The target was a thioredoxin family protein from Chitinophagaceae; the sequence shown may be one domain of it. The starting design was a 94-residue minibinder.

Target sequence: MYYDEYRRLIDAFLMVGKSTAKRESESLVEYSKLNVVRMNRLDKTTEIIPELRERISEISAPQTWLVLTEGWCGDAAQIVPVLNKIAELNSNIQLKFLLRDEHLELMNQYLTNGKSQSIPKLVVLDEHNNELFNWGPRPHALQELFYHMKANAMNNDSIKEEIHKWYAKDKTVSIQKDLLALLQDSL
Starting design: NDDDENLDLDEVEELIEILIERLIRQEMGDPEIMRLVRQLQRALNRASDTGKIADMKRVVEILEQLAEVAPKSRKELRKAARLLRRKIAEKEAQ

A model of the two together, with the target as the first chain:
């Protein structure tokens, strides 16, 4: 599904008191509502850095940017609007979204550290459906901080709060720099 | 702390979003608090959308109302309100 369809799907679930999760959970519904606020803000404030804008303009053949995501995922809310802003720069990029829980066979091909079904997960395909690269669930710098926090036995709620503080300070720059490096390496 | 005192408006908004998420976890069983939390979510989204001082002031009002009825988060709610008031004052001075 395209970005607007993904956002409308989230809104439609929320209208009937649900998130995109298969299981009913009042907490996931409220988290999904909060993630809509985050995505609305990032849709307006995200600015693509000049180096990435230039690299994206050089893409001359069709690419599919496939994202495994869920409406309740906080990392996805911080990342998905940025991916949409990038895709808007070049019509050769077709950005498409899949719900993780509906595509577990695909998700299992892109496990984080060979173990976790962590989302968001971006898979970038050329016009022949060959993988150019994959990326996720987080910018490299944030993922290293996450492992550090886990190693120090921080509780999961505190880790989540620190992750969102990190995104706010980073201003989407690390997401963009990670993707720029991967795009440059895929030449 | 001192790092929080230097936050920009987007960072203050994310701090408020973090507090909303914490209140959801801690206060789901309290209808009065959750009513104010849902009002805060809507007011924050409106303020972010419009950028208007009046909408930002509405967010401050709800933060202060929550601080009166949510003792577990009272200190952080009052801190968020103070930080947002500072951003309002900066915007009024422009």
């Amino acid at each position: 599904m395209y970005y607007d369809e993904y956002r409308r799907l989230i809104d439609a679930f929320l209208m009937v008191g649900k998130s995109t999760a298969k299981r009913e959970s009042e907490s996931l519904v409220e988290y999904s509502k909060l993630n809509v606020v985050r995505m609305n803000r990032l849709d307006k404030t995200t600015e693509i850095i000049p180096e990435l804008r230039e690299r994206i303009s050089e893409i001359s053949a069709p690419q599919t940017w496939l994202v495994l995501t869920e409406g309740w995922c906080g990392d996805a809310a911080q990342i998905v609007p940025v991916l949409n802003k990038i895709a808007e720069l070049n019509s050769n990029i077709q950005l498409k979204f899949l719900l993780r829980d509906e595509h577990l066979e695909l998700m299992n091909q892109y496990l984080t550290n060979g173990k976790s079904q962590s989302i968001p997960k971006l898979v970038v395909l050329d016009e022949h459906n060959n993988e150019l690269f994959n990326w996720g669930p987080r910018p490299h710098a944030l993922q290293e901080l996450f492992y550090h926090m886990k190693a120090n036995a921080m509780n999961n709620d505190s880790i989540k709060e620190e992750i969102h503080k990190w995104y706010a300070k980073d201003k989407t720059v690390s997401i963009q720099k990670d993707l720029l490096a991967l795009l440059q390496d895929s030449l | 702390n001192d790092d929080d005192e230097n936050l920009d408006l987007d960072e203050v908004e994310e701090l408020i979003e973090i507090l909303i998420e914490r209140l959801i976890r801690q206060e789901m069983g309290d209808p009065e608090i959750m009513r104010l939390v849902r009002q805060l979510q809507r007011a924050l989204n409106r303020a972010s959308d419009t950028g208007k001082i009046a909408d930002m002031k509405r967010v401050v009002e709800i933060l202060e109302q929550l601080a009166e009825v949510a003792p577990k988060s009272r200190k952080e709610l009052r801190k968020a309100a103070r930080l947002l008031r500072r951003k309002i004052a900066e915007k009024e001075a422009q």

The starting design lay mainly along its second helix, against target helices rich in lysine and arginine. Its acids E14, E17 and E21 faced the target's R38 and R41, while its loop residue D8 paired with the target's K171. Binder residues I18, I20 and I24 supplied greasy contacts, the last two against the target's L34 and Y31. Binder arginines R22, R25 and R38 met target acids E161, D157 and E30. In the loop after helix 2, M28 sat against the target's E26 and S27; on helix 3, N45 touched V37 and N40, and D49 paired with K44.

No laboratory measurements lie behind this account: structures and binding outcomes alike are computed predictions. Each mutant is compared with the reference, meaning the best design so far.

### Trial 1: E11Q and N45Q

The edits were E11Q on helix 2 and N45Q on helix 3. The modelled interface improved, and both edits entered the reference. E11 had rested against the target's A168; Q11 kept a hold there through a side-chain hydrogen bond to the A168 backbone, and also touched K171. Q45 stayed against V37 but lost the hydrogen bond to N40. Nearby, E14 and E17 gave up their salt bridges with R38. A likely reason for the gain is that glutamine's neutral amide can hydrogen-bond without a charge, though the two edits were not separated.

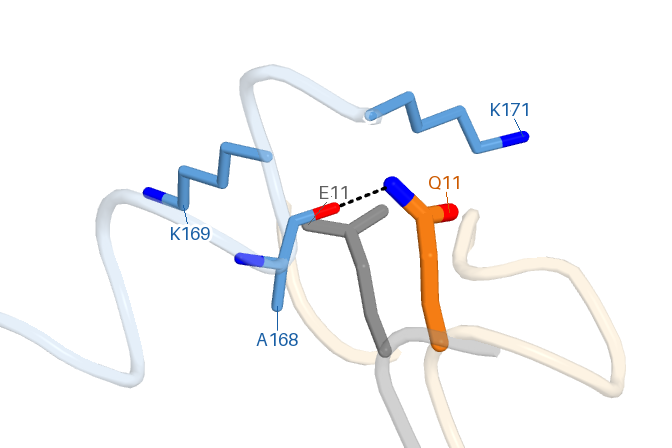
Close-up of E11Q, with the old side chain gray, the new one orange and the target's A168, K169 and K171 blue. Each close-up shows one of several predicted models, with close polar atoms joined by dashes; the description keeps to bonds found in a majority of the models.

### Trial 2: E13D and R22Y

Both edits, E13D and R22Y, fell on helix 2. The mutant was expected to bind far worse, so the reference stood. E13 had made only slight contact with the target's R41, whereas R22 had formed a salt bridge with E161. Tyrosine has no positive charge to offer that acid, which may have contributed. The mutant could not be placed reliably on the target, so its new contacts are unknown.

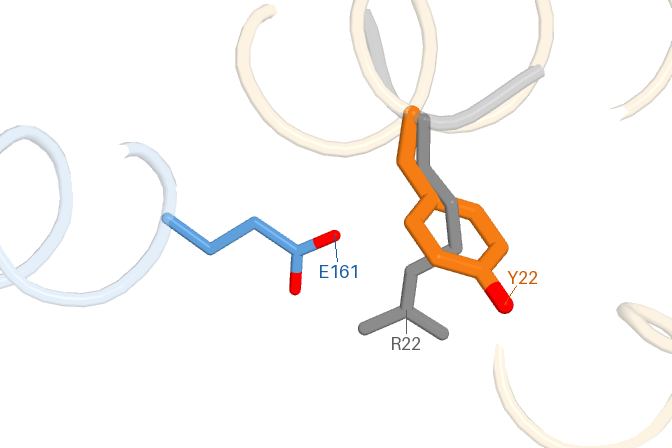
Close-up of R22Y laid onto the earlier design's pose, with the target's E161.

### Trial 3: I24S, R25M and Q41V

I24S and R25M changed helix 2, and Q41V changed helix 3. The mutant was predicted to be worse, and none of the three was kept. I24 had nestled among the target's S27, E30 and Y31; S24 held no lasting contact. M25 still touched D157, along with Y31 and K160, but the salt bridges of R25 to D157 and E161 were gone. V41 lay against K33, replacing a side-chain hydrogen bond to the E30 backbone. The loss probably reflects serine being too small and polar for a greasy contact, methionine lacking a charge, or both.

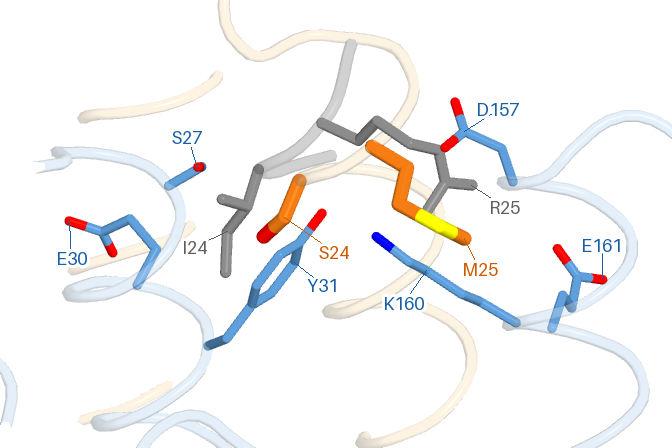
Close-up of I24S and R25M, with the target's S27, E30, Y31, D157, K160 and E161.

### Trial 4: R22L and R38W

This mutant carried R22L on helix 2 and R38W on helix 3. Binding was expected to suffer badly, and the reference was unchanged. R22 had paired with the target's E161, and R38 with E26 and E30, despite K33 close by. Neither leucine nor tryptophan carries a charge to answer those acids, a plausible cause of the drop. With no dependable placement, the model cannot show where the new side chains went.

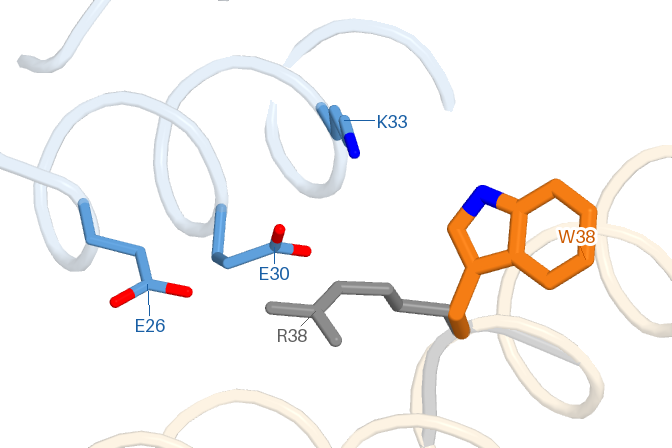
Close-up of R38W laid onto the earlier design's pose, with the target's E26, E30 and K33.

### Trial 5: E13S and R38K

The edits were E13S on helix 2 and R38K on helix 3. The modelled interface deteriorated severely, and both were dropped. S13 kept the same faint contact with the target's R41 that E13 had. K38 still lay against E30, but the salt bridges to E26 and E30 disappeared. Because lysine is also positively charged, charge alone does not account for the result; losing those pairings may have mattered, but the contacts leave the size of the fall unexplained.

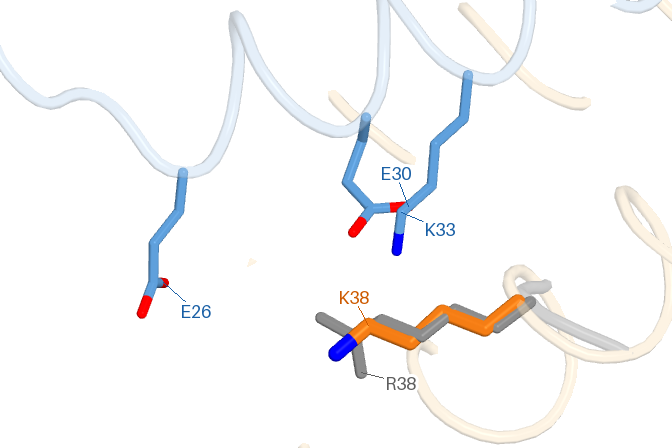
Close-up of R38K, with the target's E26, E30 and K33.

### Trial 6: E14D, I18R and R38K

E14D and I18R altered helix 2, while R38K altered helix 3. This combination was predicted to be far worse and was not carried forward. E14 had touched the target's R41 and A168 and paired with R41; I18 had sat among E161, H164 and K165. I18R exchanged a greasy side chain for a charged one beside K165, a possible source of repulsion. The binder's position was too uncertain to test that idea, and the edits cannot be told apart.

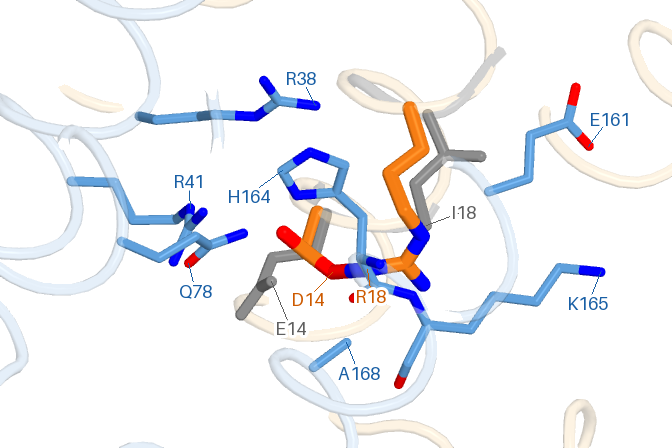
Close-up of E14D and I18R laid onto the earlier design's pose, with the target's R38, R41, Q78, E161, H164, K165 and A168.

### Trial 7: E21R and M28H

Here E21R changed helix 2 and M28H the loop that follows it. The mutant was expected to hurt binding greatly, so neither edit was adopted. E21 had touched the target's Y31 and L34 and paired with R38. Arginine would put like charge near R38, a probable handicap. M28 had rested on E26, S27 and E30, where histidine is less greasy. No trustworthy pose emerged to show how either replacement sat.

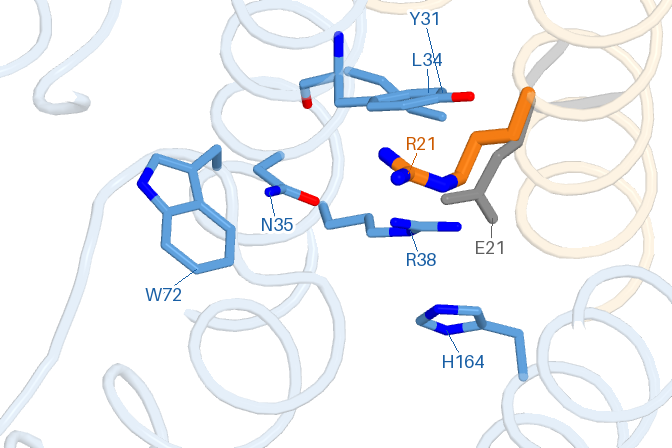
Close-up of E21R laid onto the earlier design's pose, with the target's Y31, L34, N35, R38, W72 and H164.

### Trial 8: D10T and Q45I

D10T lay on helix 2 and Q45I on helix 3. Predicted binding was essentially unchanged, and the reference stayed as it was. T10 made the same glancing contact with the target's R41 and T45 as D10, and I45 remained against V37. Elsewhere, Q11 lost its hydrogen bond to A168 and E21 its salt bridge with R38, while E17 gained contact with R41 and I24 with L34. These mixed changes are consistent with a level result.

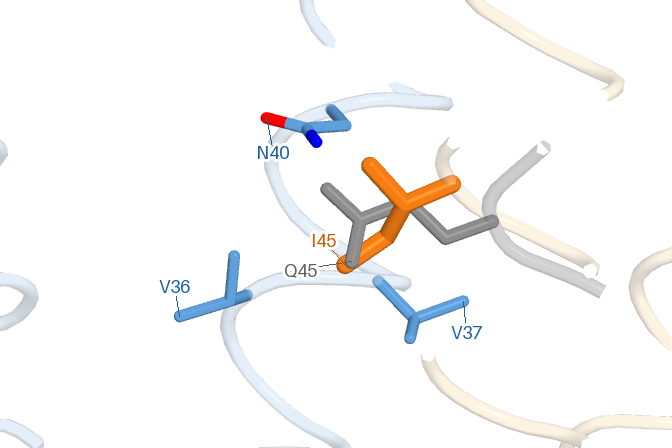
Close-up of Q45I, with the target's V36, V37 and N40.

### Trial 9: D3R, D8E and E21Y

The edits were D3R on helix 1, D8E in a loop and E21Y on helix 2. A large loss was predicted, and all three were left out. Y21 kept contact with the target's Y31 and L34 and reached K160 and E161, but its salt bridge with R38 was gone. E8 lost the pairing with K171 despite carrying the same charge as D8. R3 made no lasting contact, where D3 had only brushed K169. Tyrosine's lack of charge probably counted against it, but the three effects are tangled.

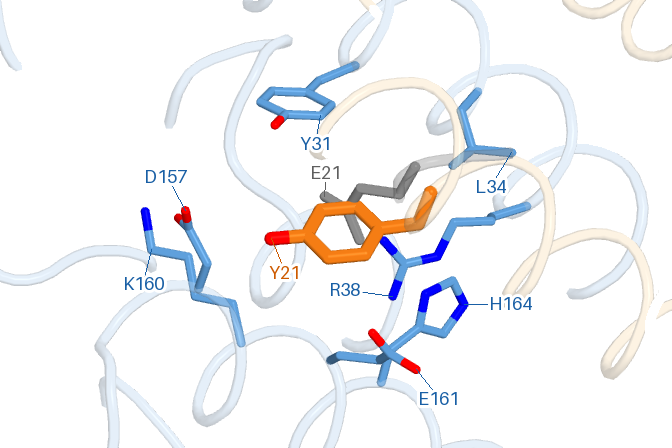
Close-up of E21Y, with the target's Y31, L34, R38, D157, K160, E161 and H164.

### Trial 10: Q11K, E17D and E21A

All three edits, Q11K, E17D and E21A, were on helix 2. The mutant was expected to be far worse, and the reference held. The binder also settled in a different pose. K11 and D17 lost the old contacts: Q11 had held A168 and K171, and E17 had touched L34 and V37 while pairing with R41. A21 now met the target's F13 instead of Y31, L34 and R38. Alanine is small and uncharged, so it could not replace glutamate's pairing, but the shifted pose prevents blaming any one edit.

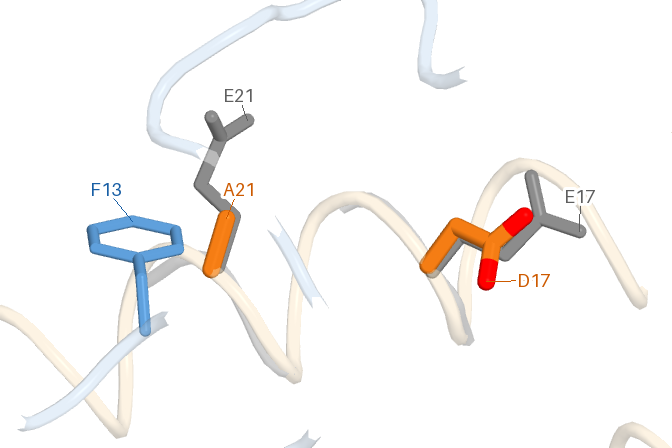
Close-up of E17D and E21A, with the old binder laid onto the new pose and the target's F13.

### Trial 11: I24V and R38Y

I24V changed helix 2 and R38Y helix 3. The modelled interface became far worse, and neither edit was retained. Valine is only slightly smaller than the isoleucine that had touched the target's S27, E30 and Y31. Tyrosine, by contrast, lacks the positive charge that R38 had used with E26 and E30, which may be the more serious change. The pose was too unsure to settle the matter.

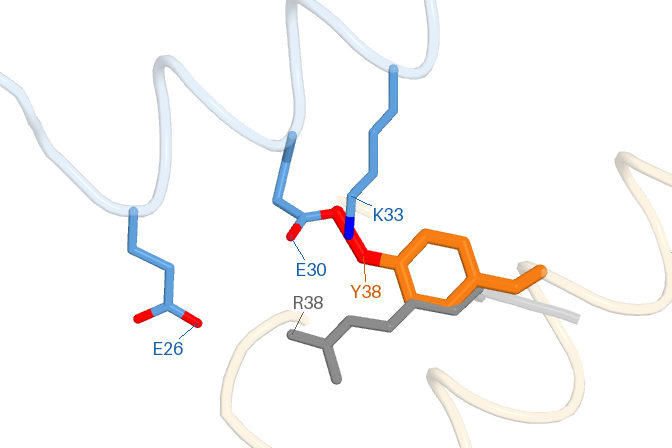
Close-up of R38Y, with the target's E26, E30 and K33.

### Trial 12: D3E and E14D

This mutant paired D3E on helix 1 with E14D on helix 2. It was predicted to bind better, and both edits joined the reference. D14 formed salt bridges with the target's R38, R41 and K171 and stayed against A168; E14 had paired only with R41. D10 gained salt bridges with R41 and K171, plus a backbone hydrogen bond to R41. In exchange, D8 lost K171 and Q11 lost both its contacts. The additional opposite-charge pairs likely helped. E3 had no lasting contact, so its part is unclear.

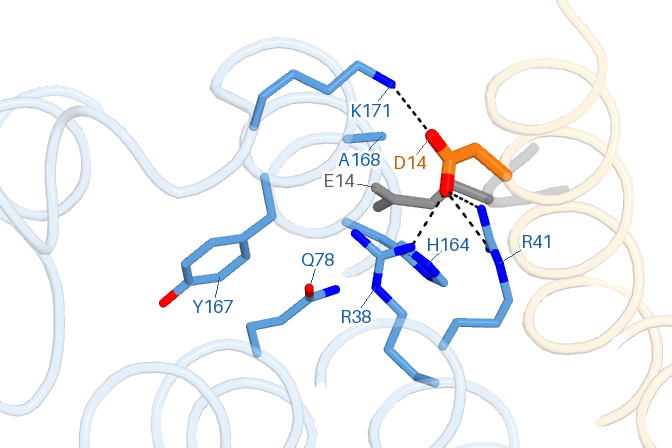
Close-up of E14D, with the target's R38, R41, Q78, H164, Y167, A168 and K171.

### Trial 13: D10E and M28F

D10E fell on helix 2 and M28F in the following loop. The mutant was expected to be far worse, leaving the reference in place. D10 had paired with the target's R41 and K171, and glutamate keeps that charge. M28 had covered E26, S27 and E30; phenylalanine is also greasy, but bulkier and more rigid, so a poor fit is possible. Without a reliable pose, this remains a guess.

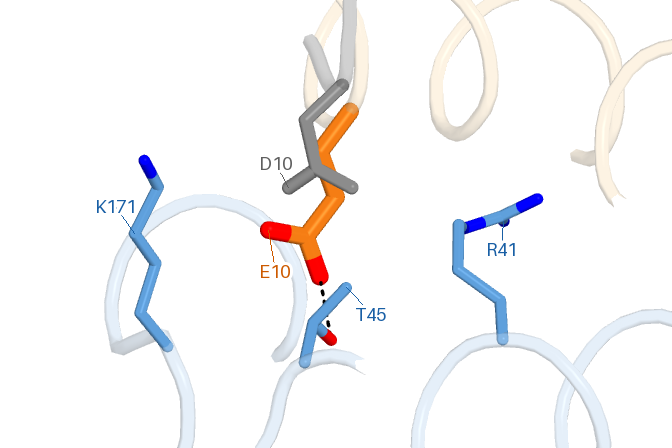
Close-up of D10E, with the target's R41, T45 and K171.

### Trial 14: D10E, D14Q and Q41M

D10E and D14Q changed helix 2, and Q41M changed helix 3. The modelled interface improved, and all three edits were carried forward. E10 kept a salt bridge with the target's R41 and added a hydrogen bond to T45. Q14 exchanged its salt bridges for a hydrogen bond to R41, still touching A168. M41 lay against K33 and L34, where Q41 had hydrogen-bonded to E30 and the L34 backbone. D8 regained K171, and Q11 regained A168 and K171. Methionine's greasy side chain probably suits L34, though no single edit can claim the gain.

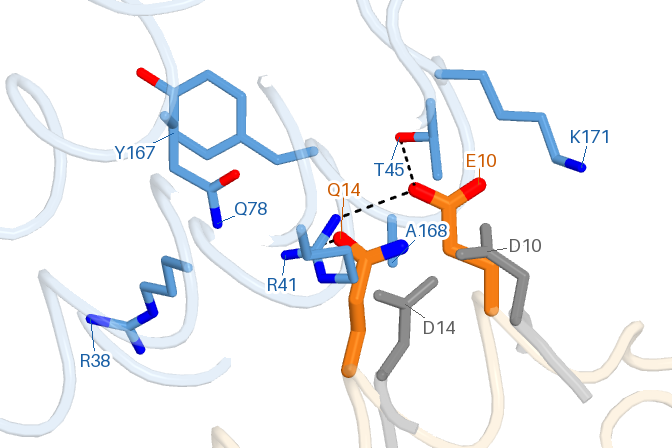
Close-up of D10E and D14Q, with the target's R38, R41, T45, Q78, Y167, A168 and K171.

### Trial 15: I20L and Q45D

I20L was on helix 2 and Q45D on helix 3. Predicted binding was about level, so the reference did not change. L20 kept its place against the target's L34, as expected for a greasy side chain of equal size. D45 still touched V37 and hydrogen-bonded to N40. Nearby, D49 exchanged its salt bridge with K44 for a backbone hydrogen bond to the same residue.

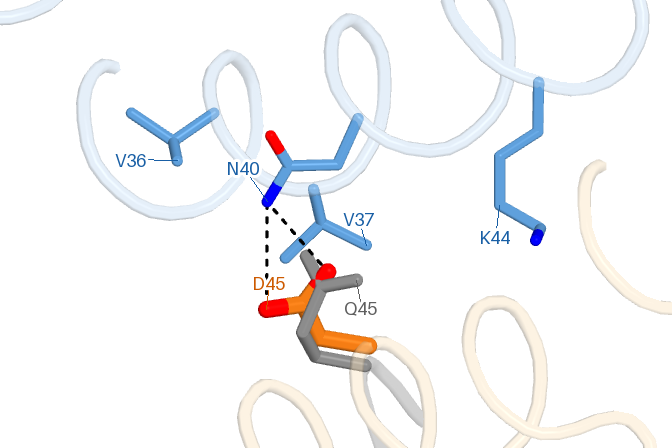
Close-up of Q45D, with the target's V36, V37, N40 and K44.

### Trial 16: E3D, E17K and D49E

The edits were E3D on helix 1, E17K on helix 2 and D49E on helix 3. Binding was expected to be far worse, and none was adopted. E17 had touched the target's L34 and paired with R41; lysine would set positive against positive there, the likeliest problem. D49E kept the charge that had paired with K44, and E3 had barely met the target. The mutant had no dependable pose, so the edits' separate effects stay unknown.

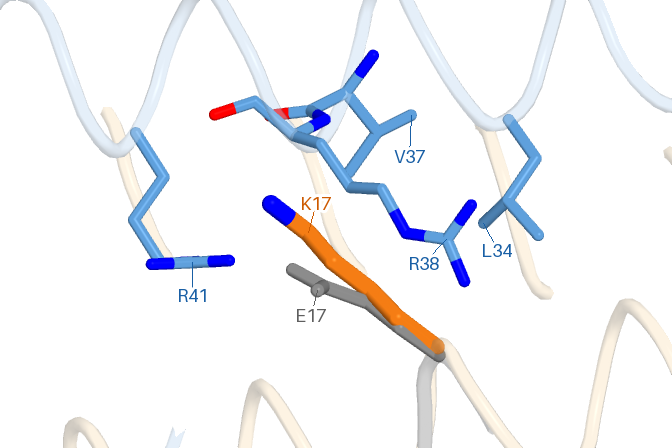
Close-up of E17K laid onto the earlier design's pose, with the target's L34, V37, R38 and R41.

### What this target wants from a binder

The best design overall was the mutant from trial 14, predicted to be far better than the start. It carried D3E, D10E, E11Q, E14Q, Q41M and N45Q.

Final design: NDEDENLDLEQVEQLIEILIERLIRQEMGDPEIMRLVRQLMRALQRASDTGKIADMKRVVEILEQLAEVAPKSRKELRKAARLLRRKIAEKEAQ

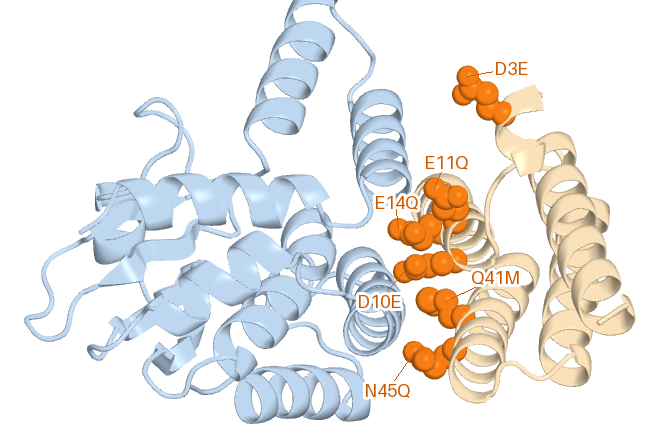
The whole final complex, with the target pale blue, the binder pale orange and the side chains that differ from the start shown as orange spheres.

The predictions favor acids on helix 2 facing the target's R38 and R41. Glutamate at 17 and 21 is the safest choice: every replacement tried there came in a far worse mutant, although always alongside other edits. Position 14 is more flexible, since aspartate and then glutamine appeared in improved mutants. Position 11 favors glutamine, which can hold A168 and K171, and D8 is best left to pair with K171.

Arginines at 22, 25 and 38 answer the target's E161, D157 and E30. No substitute at these positions appeared in a successful mutant, and even lysine at 38 fared badly in company.

Greasy side chains suit the ground around Y31 and L34: isoleucine at 24, isoleucine or leucine at 20, and probably methionine at 41. I18 and M28 are also best kept. Position 45 is forgiving, with isoleucine and aspartate both in mutants that came out level.

What to avoid, on these predictions, is positive charge facing R38 and R41, loss of the arginines that meet the target's acids, and a small polar residue at 24. Because every mutant combined edits, these are leanings to test, not settled rules.